Side-chain changes in an antibody Fv against a NIPSNAP domain protein

The chemical problem at this site was how to cover aromatic and aliphatic side chains without stranding the charged and polar groups mixed in among them. The site was a largely helical surface of a NIPSNAP domain-containing protein from Bacteroidota. Every structure and outcome here was computed, and none was measured at the bench.

Target sequence: MYIVRDIFQLKFGMFKEAIAAMRKASKHNLLPSQQFTILSDFTGDAYRLVLESNYSSLAEFEHFLTHGMADPKWQEFYGEFKNYIVSSHREIMKRHDVS

Starting antibody Fv: VH: QVQLPESGPRLVKPSETLSLTCSVSGESISSFDYSYTWIRQHPGKGLEWIGNISLLGILKYSPSLKTRLTISIDTSKNQFYLRLNSATAADTAVYYCARDRLGGFPGSGPYVGLDVWGQGTTVTVSS VL: DIVMTQSPLSLPVTPGEPASISCRSSQSVLYSNGNNFLDWYLQKPGQSPQLLIYLASNRFSGVPDRFSGSGSGTYFTLKISRVEAEDVGVYYCMQTLQDPRTFGQGTKVEIK

A model of the two together, with the target as the first chain:
């Protein structure tokens, strides 16, 4: 199980706009359709928006990059959304089940 | 301008290893935007996809060649490689390298297919 | 493996006339987002293949508007509205929905 986090540093004051864009993208099935979560800071750096998604393998994630994100509507969404962010980066984590 | 010249020996003896290099110029292969593909074309025949290496390190091989095939990358030389062990006359072909855009995020640009191809290199497997 | 079948395999044409090439896949190449992962390439004599159409219907940058692609699912068509002498060569469809990626056999277009 792999956890992919896309971490966006938002421009000051742009949280509502960023969330609205994410809701629109979700409504049009442009985000990973299963097992995604949108998170913001409770504490920490402030003005972060995190899209967290899960994949059973890195091959599954790559397939989404090459097929799901190829949609022209996705490019339109990102063209708007990038205006609300200062920077972004991606973290890929492997989940270990311990009992 | 991105270019993908292929190079390597033009004649390979049966049972030996076929080894080819794709030299990437005009961009860095350590970018997360692209993957790189090997394709071959037998004399008088169509195109055959051989395999691919992606920036996630995922190697994909044609099932018919998988047991003899190795694709690798050297980011310091901006090159990627094809090795095909135990060559036979059936491996005689023109070999192409090509670039594939992954699409999506961040900064990848849109998917467009295999947008850049090398010029091709002819490899003959013969005694 | 998804088998790609092109028709015709040989297409003699008269300059100025339209041409049409079909490509059929053994399985649907339609992805859940509504895009068909089917591309068209042209290999001119003595040259490497070049991209013409991606995602069934989108012309690649610099491709003349006389080329158009259409279709969905398992059946696709490449059309040339007015064939020119520079359009001769072998045309290939390729599916990229799943690995191994597979090409059609090719359609040789030549001036008669």
């Amino acid at each position: 199980m792999y956890i992919v986090r896309d971490i966006f540093q938002l421009k000051f004051g742009m949280f509502k706009e960023a969330i609205a864009a994410m809701r629109k993208a979700s409504k049009h099935n442009l985000l990973p359709s299963q097992q995604f979560t949108i998170l913001s800071d409770f504490t920490g750096d402030a003005y972060r928006l995190v899209l967290e998604s899960n994949y059973s393998s890195l091959a599954e994630f790559e397939h989404f990059l090459t097929h799901g994100m190829a949609d022209p509507k996705w490019q339109e969404f990102y063209g708007e959304f990038k205006n609300y962010i200062v920077s972004s980066h991606r973290e890929i984590m492997k989940r270990h089940d311990v009992s | 301008q991105v270019q993908l010249p292929e190079s390597g020996p033009r004649l390979v003896k049966p049972s030996e290893t076929l080894s080819l290099t794709c030299s990437v110029s005009g961009e860095s292969i350590s970018s997360f935007d692209y993957s790189y593909t090997w394709i071959r074309q037998h004399p008088g025949k169509g195109l055959e996809w051989i395999g691919n290496i992606s920036l996630l390190g995922i190697l994909k091989y044609s099932p018919s060649l998988k047991t003899r095939l190795t694709i690798s990358i050297d980011t310091s030389k901006n090159q990627f490689y094809l090795r095909l062990n135990s060559a036979t006359a059936a491996d005689t072909a023109v070999y192409y390298c090509a670039r594939d855009r992954l699409g999506g995020f961040p900064g990848s640009g849109p998917y467009v297919g295999l947008d850049v191809w090398g010029q091709g290199t002819t490899v003959t497997v013969s005694s | 493996d998804i088998v790609m079948t092109q028709s015709p395999l040989s297409l003699p044409v008269t300059p100025g006339e339209p041409a049409s090439i079909s490509c059929r896949s053994s399985q649907s190449v339609l992805y859940s987002n509504g895009n068909n992962f089917l591309d068209w390439y042209l290999q001119k004599p003595g040259q490497s293949p070049q991209l013409l159409i991606y995602l069934a219907s989108n012309r690649f940058s610099g491709v003349p508007d006389r080329f158009s692609g259409s279709g969905s699912g398992t059946y696709f068509t490449l059309k040339i509205s007015r064939v020119e002498a520079e359009d001769v060569g072998v045309y290939y469809c390729m599916q990229t929905l799943q690995d191994p990626r597979t090409f059609g056999q090719g359609t040789k277009v030549e001036i008669k």

Residues were numbered sequentially along each chain, not by an antibody scheme. In the starting model, the second heavy-chain binding loop lay around target Glu62, the third reached target Met69, Trp74 and Tyr78, and the light chain gathered around target His67.

The first mutant changed heavy-chain proline 106 to glycine in the third loop, where the proline had grazed target Tyr78 and Ser88. Introduced into the starting design, the change produced a gain in predicted binding and was kept. Gly106 made no steady contact, but heavy-chain Leu102 now rested against target Glu62. A freer backbone may have let the loop settle better.

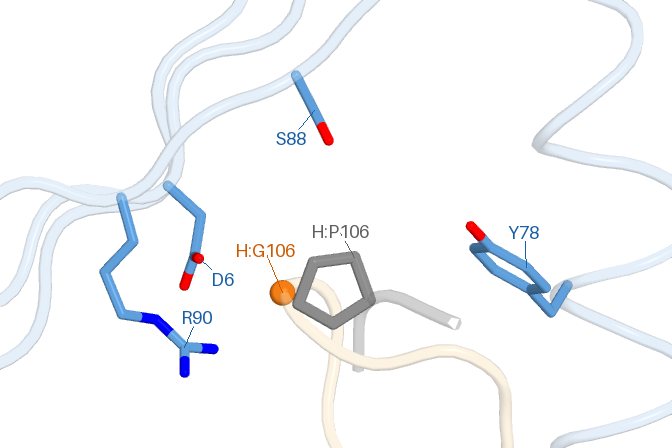
Heavy-chain proline 106 (gray) to glycine (orange), with target Asp6, Tyr78, Ser88 and Arg90 in blue. In every panel, a dashed line is a polar contact in that particular model; the text goes by what most predictions agree on, which may be fewer bonds.

Light-chain leucine 97 to threonine altered a third-loop residue whose backbone hydrogen-bonded to target His67. Against the target, this made for a worse predicted binder, and leucine stayed. The mutant could not be placed reliably. Threonine branches close to the backbone and might have disturbed that bond's geometry.

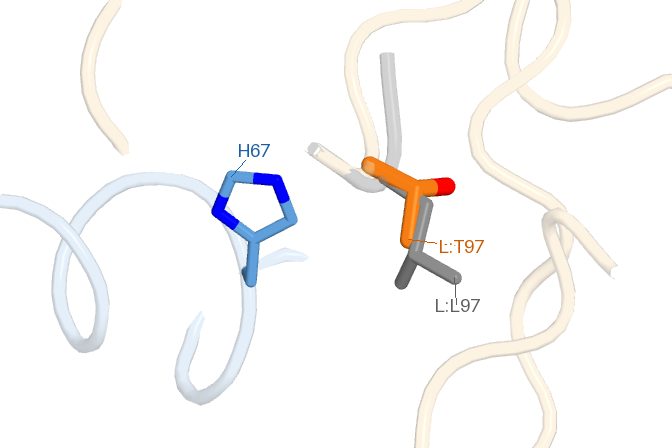
Light-chain leucine 97 to threonine, with target His67.

One mutant combined heavy-chain glycine 103 to arginine, phenylalanine 105 to aspartate and glycine 109 to tryptophan, all in the third loop. The glycines had brushed target Leu65 and Trp74, respectively, while the phenylalanine sat among target Asp6, Phe8, Leu31, Leu51, Met69, Trp74 and Phe77. What the combination did was sharply reduce predicted binding, and it was dropped. No dependable pose emerged. Added bulk or charge could have been responsible, but this mutant did not separate the changes.

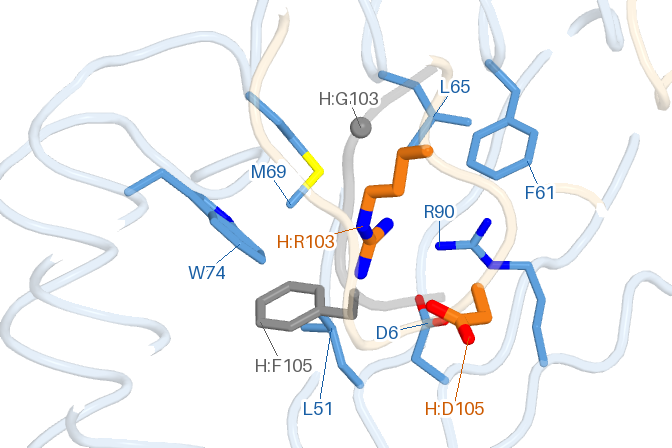
Heavy-chain phenylalanine 105 to aspartate and glycine 103 to arginine, laid onto the earlier pose near target Asp6, Leu51, Leu65, Met69 and Trp74.

In the same loop, heavy-chain arginine 101 to threonine replaced a residue in marginal contact with target Thr66. Introduced into the best design so far, it produced a large loss in predicted binding and was discarded. The binding arrangement became uncertain. So light a contact did not explain the loss, although the arginine may have supported the loop's shape.

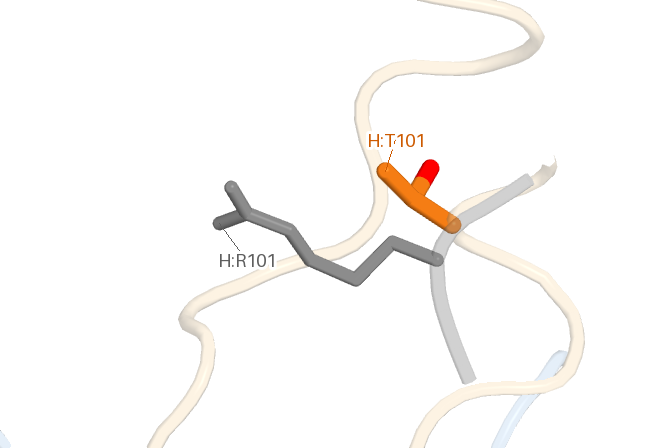
Heavy-chain arginine 101 to threonine, laid onto the earlier pose, with no target residue close enough to draw.

Heavy-chain glycine 107 to glutamate came together with light-chain phenylalanine 37 to methionine and asparagine 58 to lysine. The glycine had skimmed target Tyr78, the first-loop phenylalanine lay against target His67 and Ala70, and the second-loop asparagine met target Pro72. The set made for a far worse predicted binder and was not kept. It yielded no reliable complex, and no single change could be blamed.

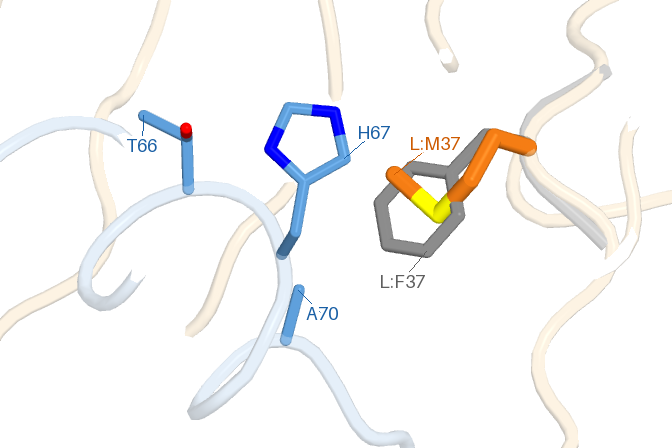
Light-chain phenylalanine 37 to methionine, laid onto the earlier pose beside target Thr66, His67 and Ala70.

Heavy-chain phenylalanine 105 to aspartate was then tried alone, at the ring's seat among target Phe8, Leu51, Trp74 and their neighbours. What it did, basically, was cut predicted binding severely, so phenylalanine stayed. There was no trustworthy pose, probably because a small carboxylate suited this mostly nonpolar pocket poorly. This change could have sufficed to sink the earlier combination containing it, though that did not clear its companions.

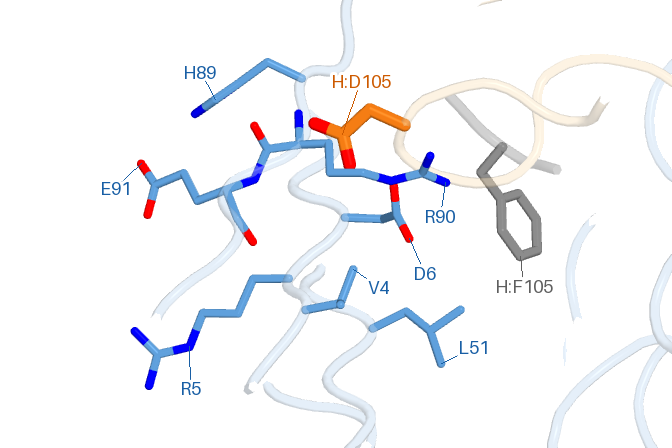
Heavy-chain phenylalanine 105 to aspartate, laid onto the earlier pose near target Asp6, Leu51 and Arg90.

Light-chain phenylalanine 37 to aspartate replaced the ring lying against target His67 and Ala70. In the best design so far, it produced a large loss in modelled binding and was rejected. The antibody's position was left unresolved. Aspartate likely could not reproduce the ring's broad contact and would have been costly to bury.

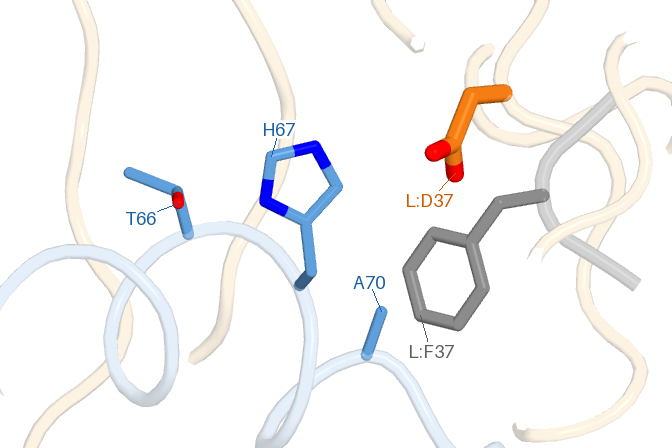
Light-chain phenylalanine 37 to aspartate, with target Thr66, His67 and Ala70.

Heavy-chain proline 110 to glycine changed a third-loop residue resting on target Trp74 and Gln75. This made for a better predicted binder and was carried forward. Gly110 had no lasting contact, but heavy-chain Phe105 reached target Phe81 and light-chain Leu55 met target Asp71, while heavy-chain Leu102 left target Glu62. The loop had apparently traded a local contact for a better fit elsewhere.

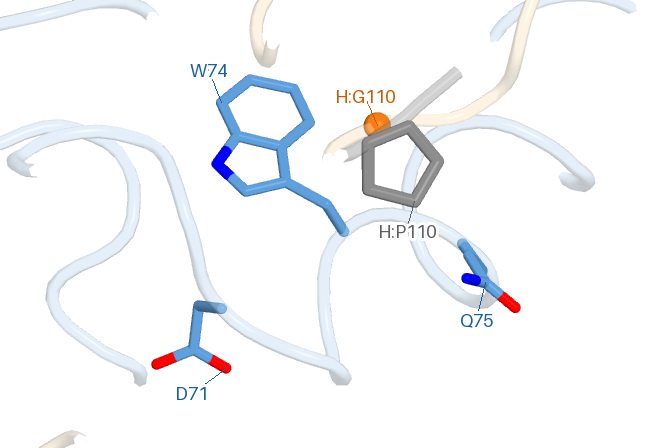
Heavy-chain proline 110 to glycine, with target Asp71, Trp74 and Gln75.

Heavy-chain phenylalanine 32 to histidine altered a first-loop residue that only just reached target Arg90. What it did was reduce predicted binding, and it was dropped. His32 held no steady contact. Light-chain Tyr31 gained target Gly68, but heavy-chain Ile58 lost target Ala59 and heavy-chain Phe105 lost target Met22 and Leu31. The smaller, more polar ring may have shifted the neighbouring loops.

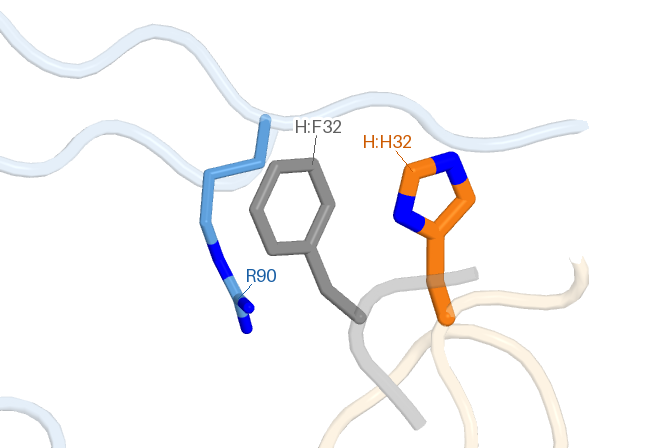
Heavy-chain phenylalanine 32 to histidine, with target Arg90.

Heavy-chain glycine 103 to proline changed a residue that by now shared a backbone-to-backbone hydrogen bond with target Leu65. Introduced into the best design so far, it produced a loss in predicted binding, and glycine stayed. Proline pressed against target Leu65, Met69 and Ala70, but the bond vanished, as did those from heavy-chain Gly106 to target Tyr78 and light-chain Tyr31 to target His63. Heavy-chain Phe105 also lost target Leu31. Proline's rigidity and missing amide hydrogen probably outweighed its extra packing.

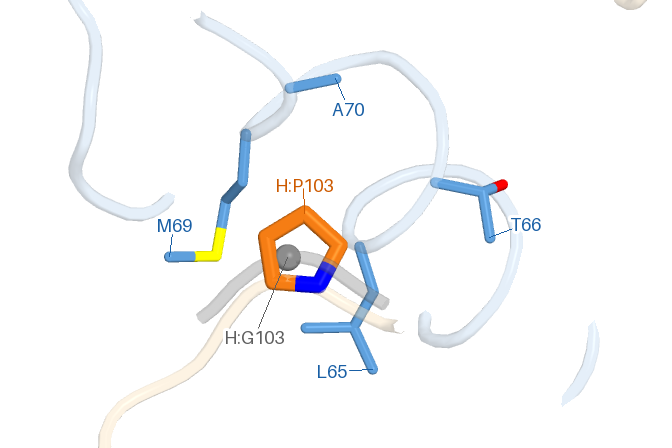
Heavy-chain glycine 103 to proline, with target Leu65, Thr66, Met69 and Ala70.

Light-chain asparagine 33 to threonine replaced a first-loop amide that hydrogen-bonded to the backbone of target His67 and Ala70. It made for a worse predicted binder and was set aside. Threonine merely brushed target His67 and Gly68, probably being too short to keep the bonds. Heavy-chain Gly104 gained a backbone hydrogen bond to target Trp74 and light-chain Leu55 met target Pro72, evidently without compensating.

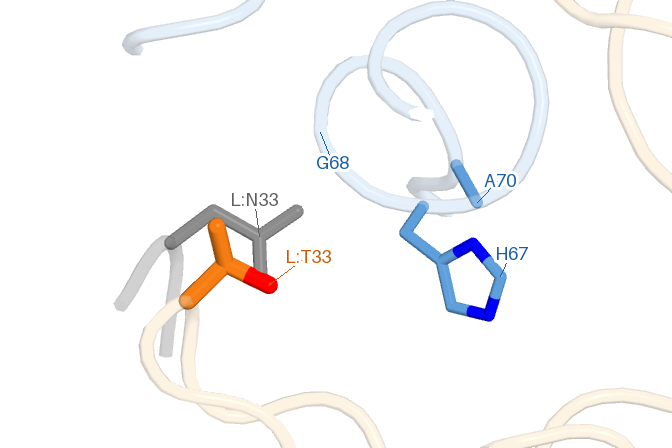
Light-chain asparagine 33 to threonine, with target His67, Gly68 and Ala70.

Heavy-chain phenylalanine 105 to asparagine returned to the pocket, where the ring's contacts now also included target Met22, Tyr78 and Phe81. Its effect was to reduce predicted binding greatly, and it was discarded. No convincing pose remained. Because neutral asparagine failed as aspartate had, losing the large nonpolar ring seemed a better explanation than charge alone.

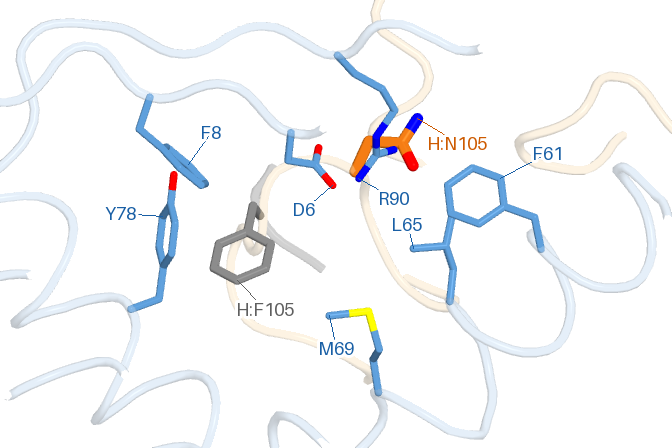
Heavy-chain phenylalanine 105 to asparagine, laid onto the earlier pose near target Asp6, Phe8, Met69 and Tyr78.

Another mutant joined heavy-chain isoleucine 58 to valine, aspartate 100 to leucine and glycine 107 to proline. The second-loop isoleucine had leaned on target Leu58, Ala59 and Glu62; in the third loop, the aspartate had no steady contact and the glycine grazed target Tyr78. Together the changes produced a gain in predicted binding, and all were kept. Val58 and Pro107 retained their predecessors' contacts, Leu100 brushed target Thr66, and the heavy-chain Gly104 backbone bonded to target Trp74. A better-shaped third loop was plausible, but no change could be credited individually.

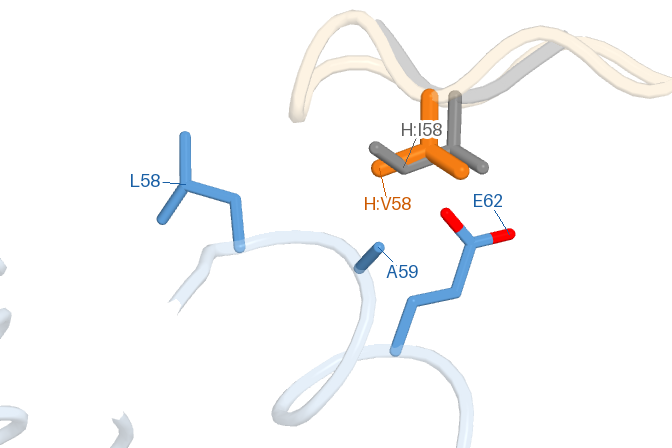
Heavy-chain isoleucine 58 to valine, with target Leu58, Ala59 and Glu62.

Heavy-chain glycine 113 to proline changed a third-loop position with no steady target contact. It made for a better predicted binder and was retained. Pro113 also stayed off the target, but the heavy-chain Pro107 backbone hydrogen-bonded to target Lys82. Heavy-chain Tyr111 met target Thr66 while losing its backbone bond to target Gln75, and light-chain Leu55 left target Ala70. Proline may have acted indirectly by holding the loop in a useful shape.

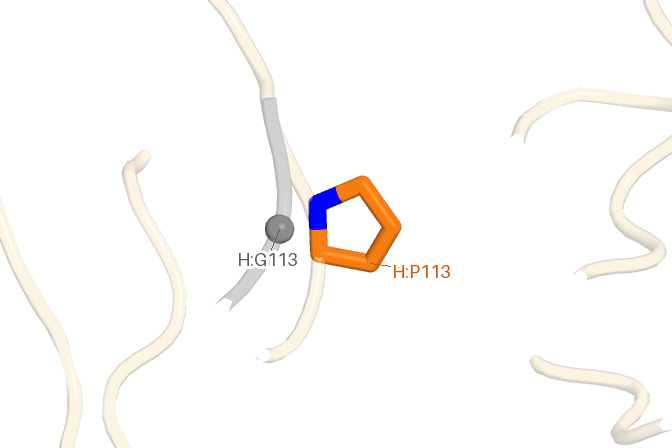
Heavy-chain glycine 113 to proline, with no target residue close enough to draw.

Light-chain valine 29 to leucine altered a first-loop residue without a persistent target contact. What it did, basically, was leave predicted binding about as it was, so valine stayed. Leucine did not engage the target either, and the similar side chain was presumably accommodated within the antibody.

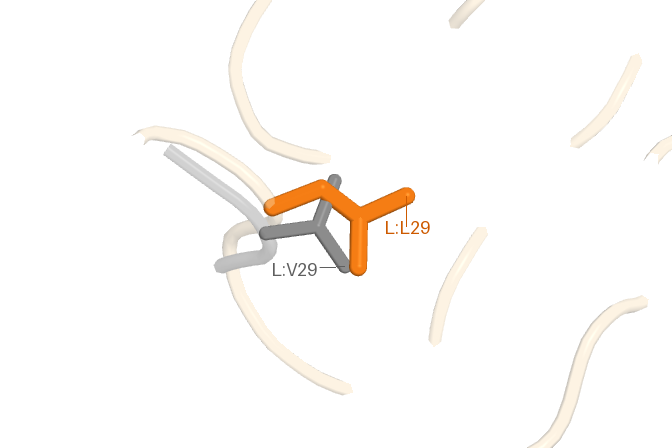
Light-chain valine 29 to leucine, with no target residue close enough to draw.

Light-chain asparagine 33 to phenylalanine revisited the amide bonded to the backbone of target His67 and Ala70. Introduced into the best design so far, it produced a large loss in predicted binding and was rejected. The complex could not be modelled with confidence. Neither threonine nor phenylalanine had substituted well, suggesting that the amide's reach and hydrogen bonding mattered, with the ring perhaps adding crowding.

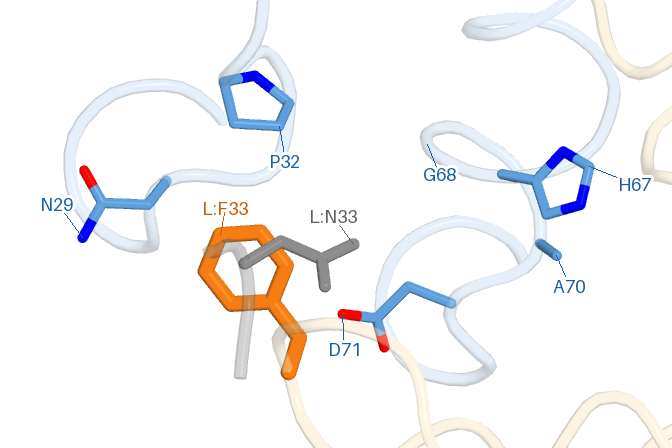
Light-chain asparagine 33 to phenylalanine, near target His67, Gly68, Ala70 and Asp71.

The best design overall carried heavy-chain isoleucine 58 to valine, aspartate 100 to leucine, proline 106 to glycine, glycine 107 to proline, proline 110 to glycine and glycine 113 to proline, with the light chain unchanged. It was predicted to bind far better than the start, although confidence in its interface was only moderate.

Final antibody Fv: VH: QVQLPESGPRLVKPSETLSLTCSVSGESISSFDYSYTWIRQHPGKGLEWIGNISLLGVLKYSPSLKTRLTISIDTSKNQFYLRLNSATAADTAVYYCARLRLGGFGPSGGYVPLDVWGQGTTVTVSS VL: DIVMTQSPLSLPVTPGEPASISCRSSQSVLYSNGNNFLDWYLQKPGQSPQLLIYLASNRFSGVPDRFSGSGSGTYFTLKISRVEAEDVGVYYCMQTLQDPRTFGQGTKVEIK

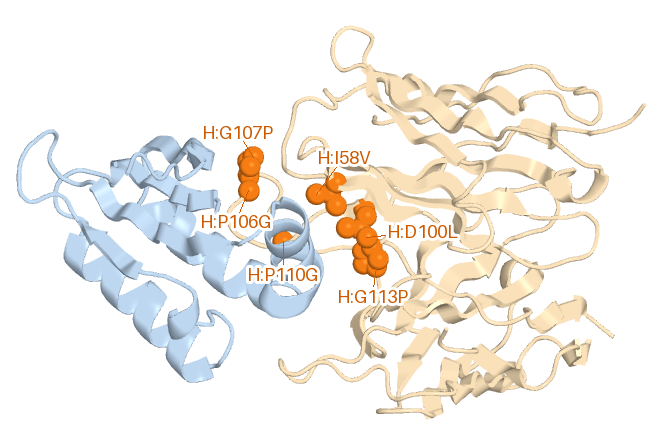
The whole final complex, with the target pale blue, the antibody pale orange and side chains differing from the start as orange spheres.

The predictions favored a large nonpolar ring at heavy-chain 105, seated among target Phe8, Leu31, Phe36, Leu51, Trp74, Phe77 and Tyr78. Beside it, heavy-chain Gly103 and Gly104 offered backbone hydrogen bonds to target Leu65 and Trp74. Loop shape appeared to matter position by position, with glycine preferred at heavy-chain 106 and 110 but proline at 113. Heavy-chain Arg101 and Phe32 were worth keeping despite their modest contacts. In the second heavy-chain loop, Ser54 bonded to target Glu62 while Leu56 and Val58 supplied aliphatic packing, though none was tested alone.

Around target His67 and Ala70, the predictions favored an amide at light-chain 33, an aromatic ring at 37 and leucine at 97, whose backbone joined that of light-chain Thr96 in bonding to target His67. They argued against small polar or acidic residues at heavy-chain 105, proline at heavy-chain 103, aspartate at light-chain 37, and replacements at light-chain 33 that gave up its hydrogen bonds to the target backbone.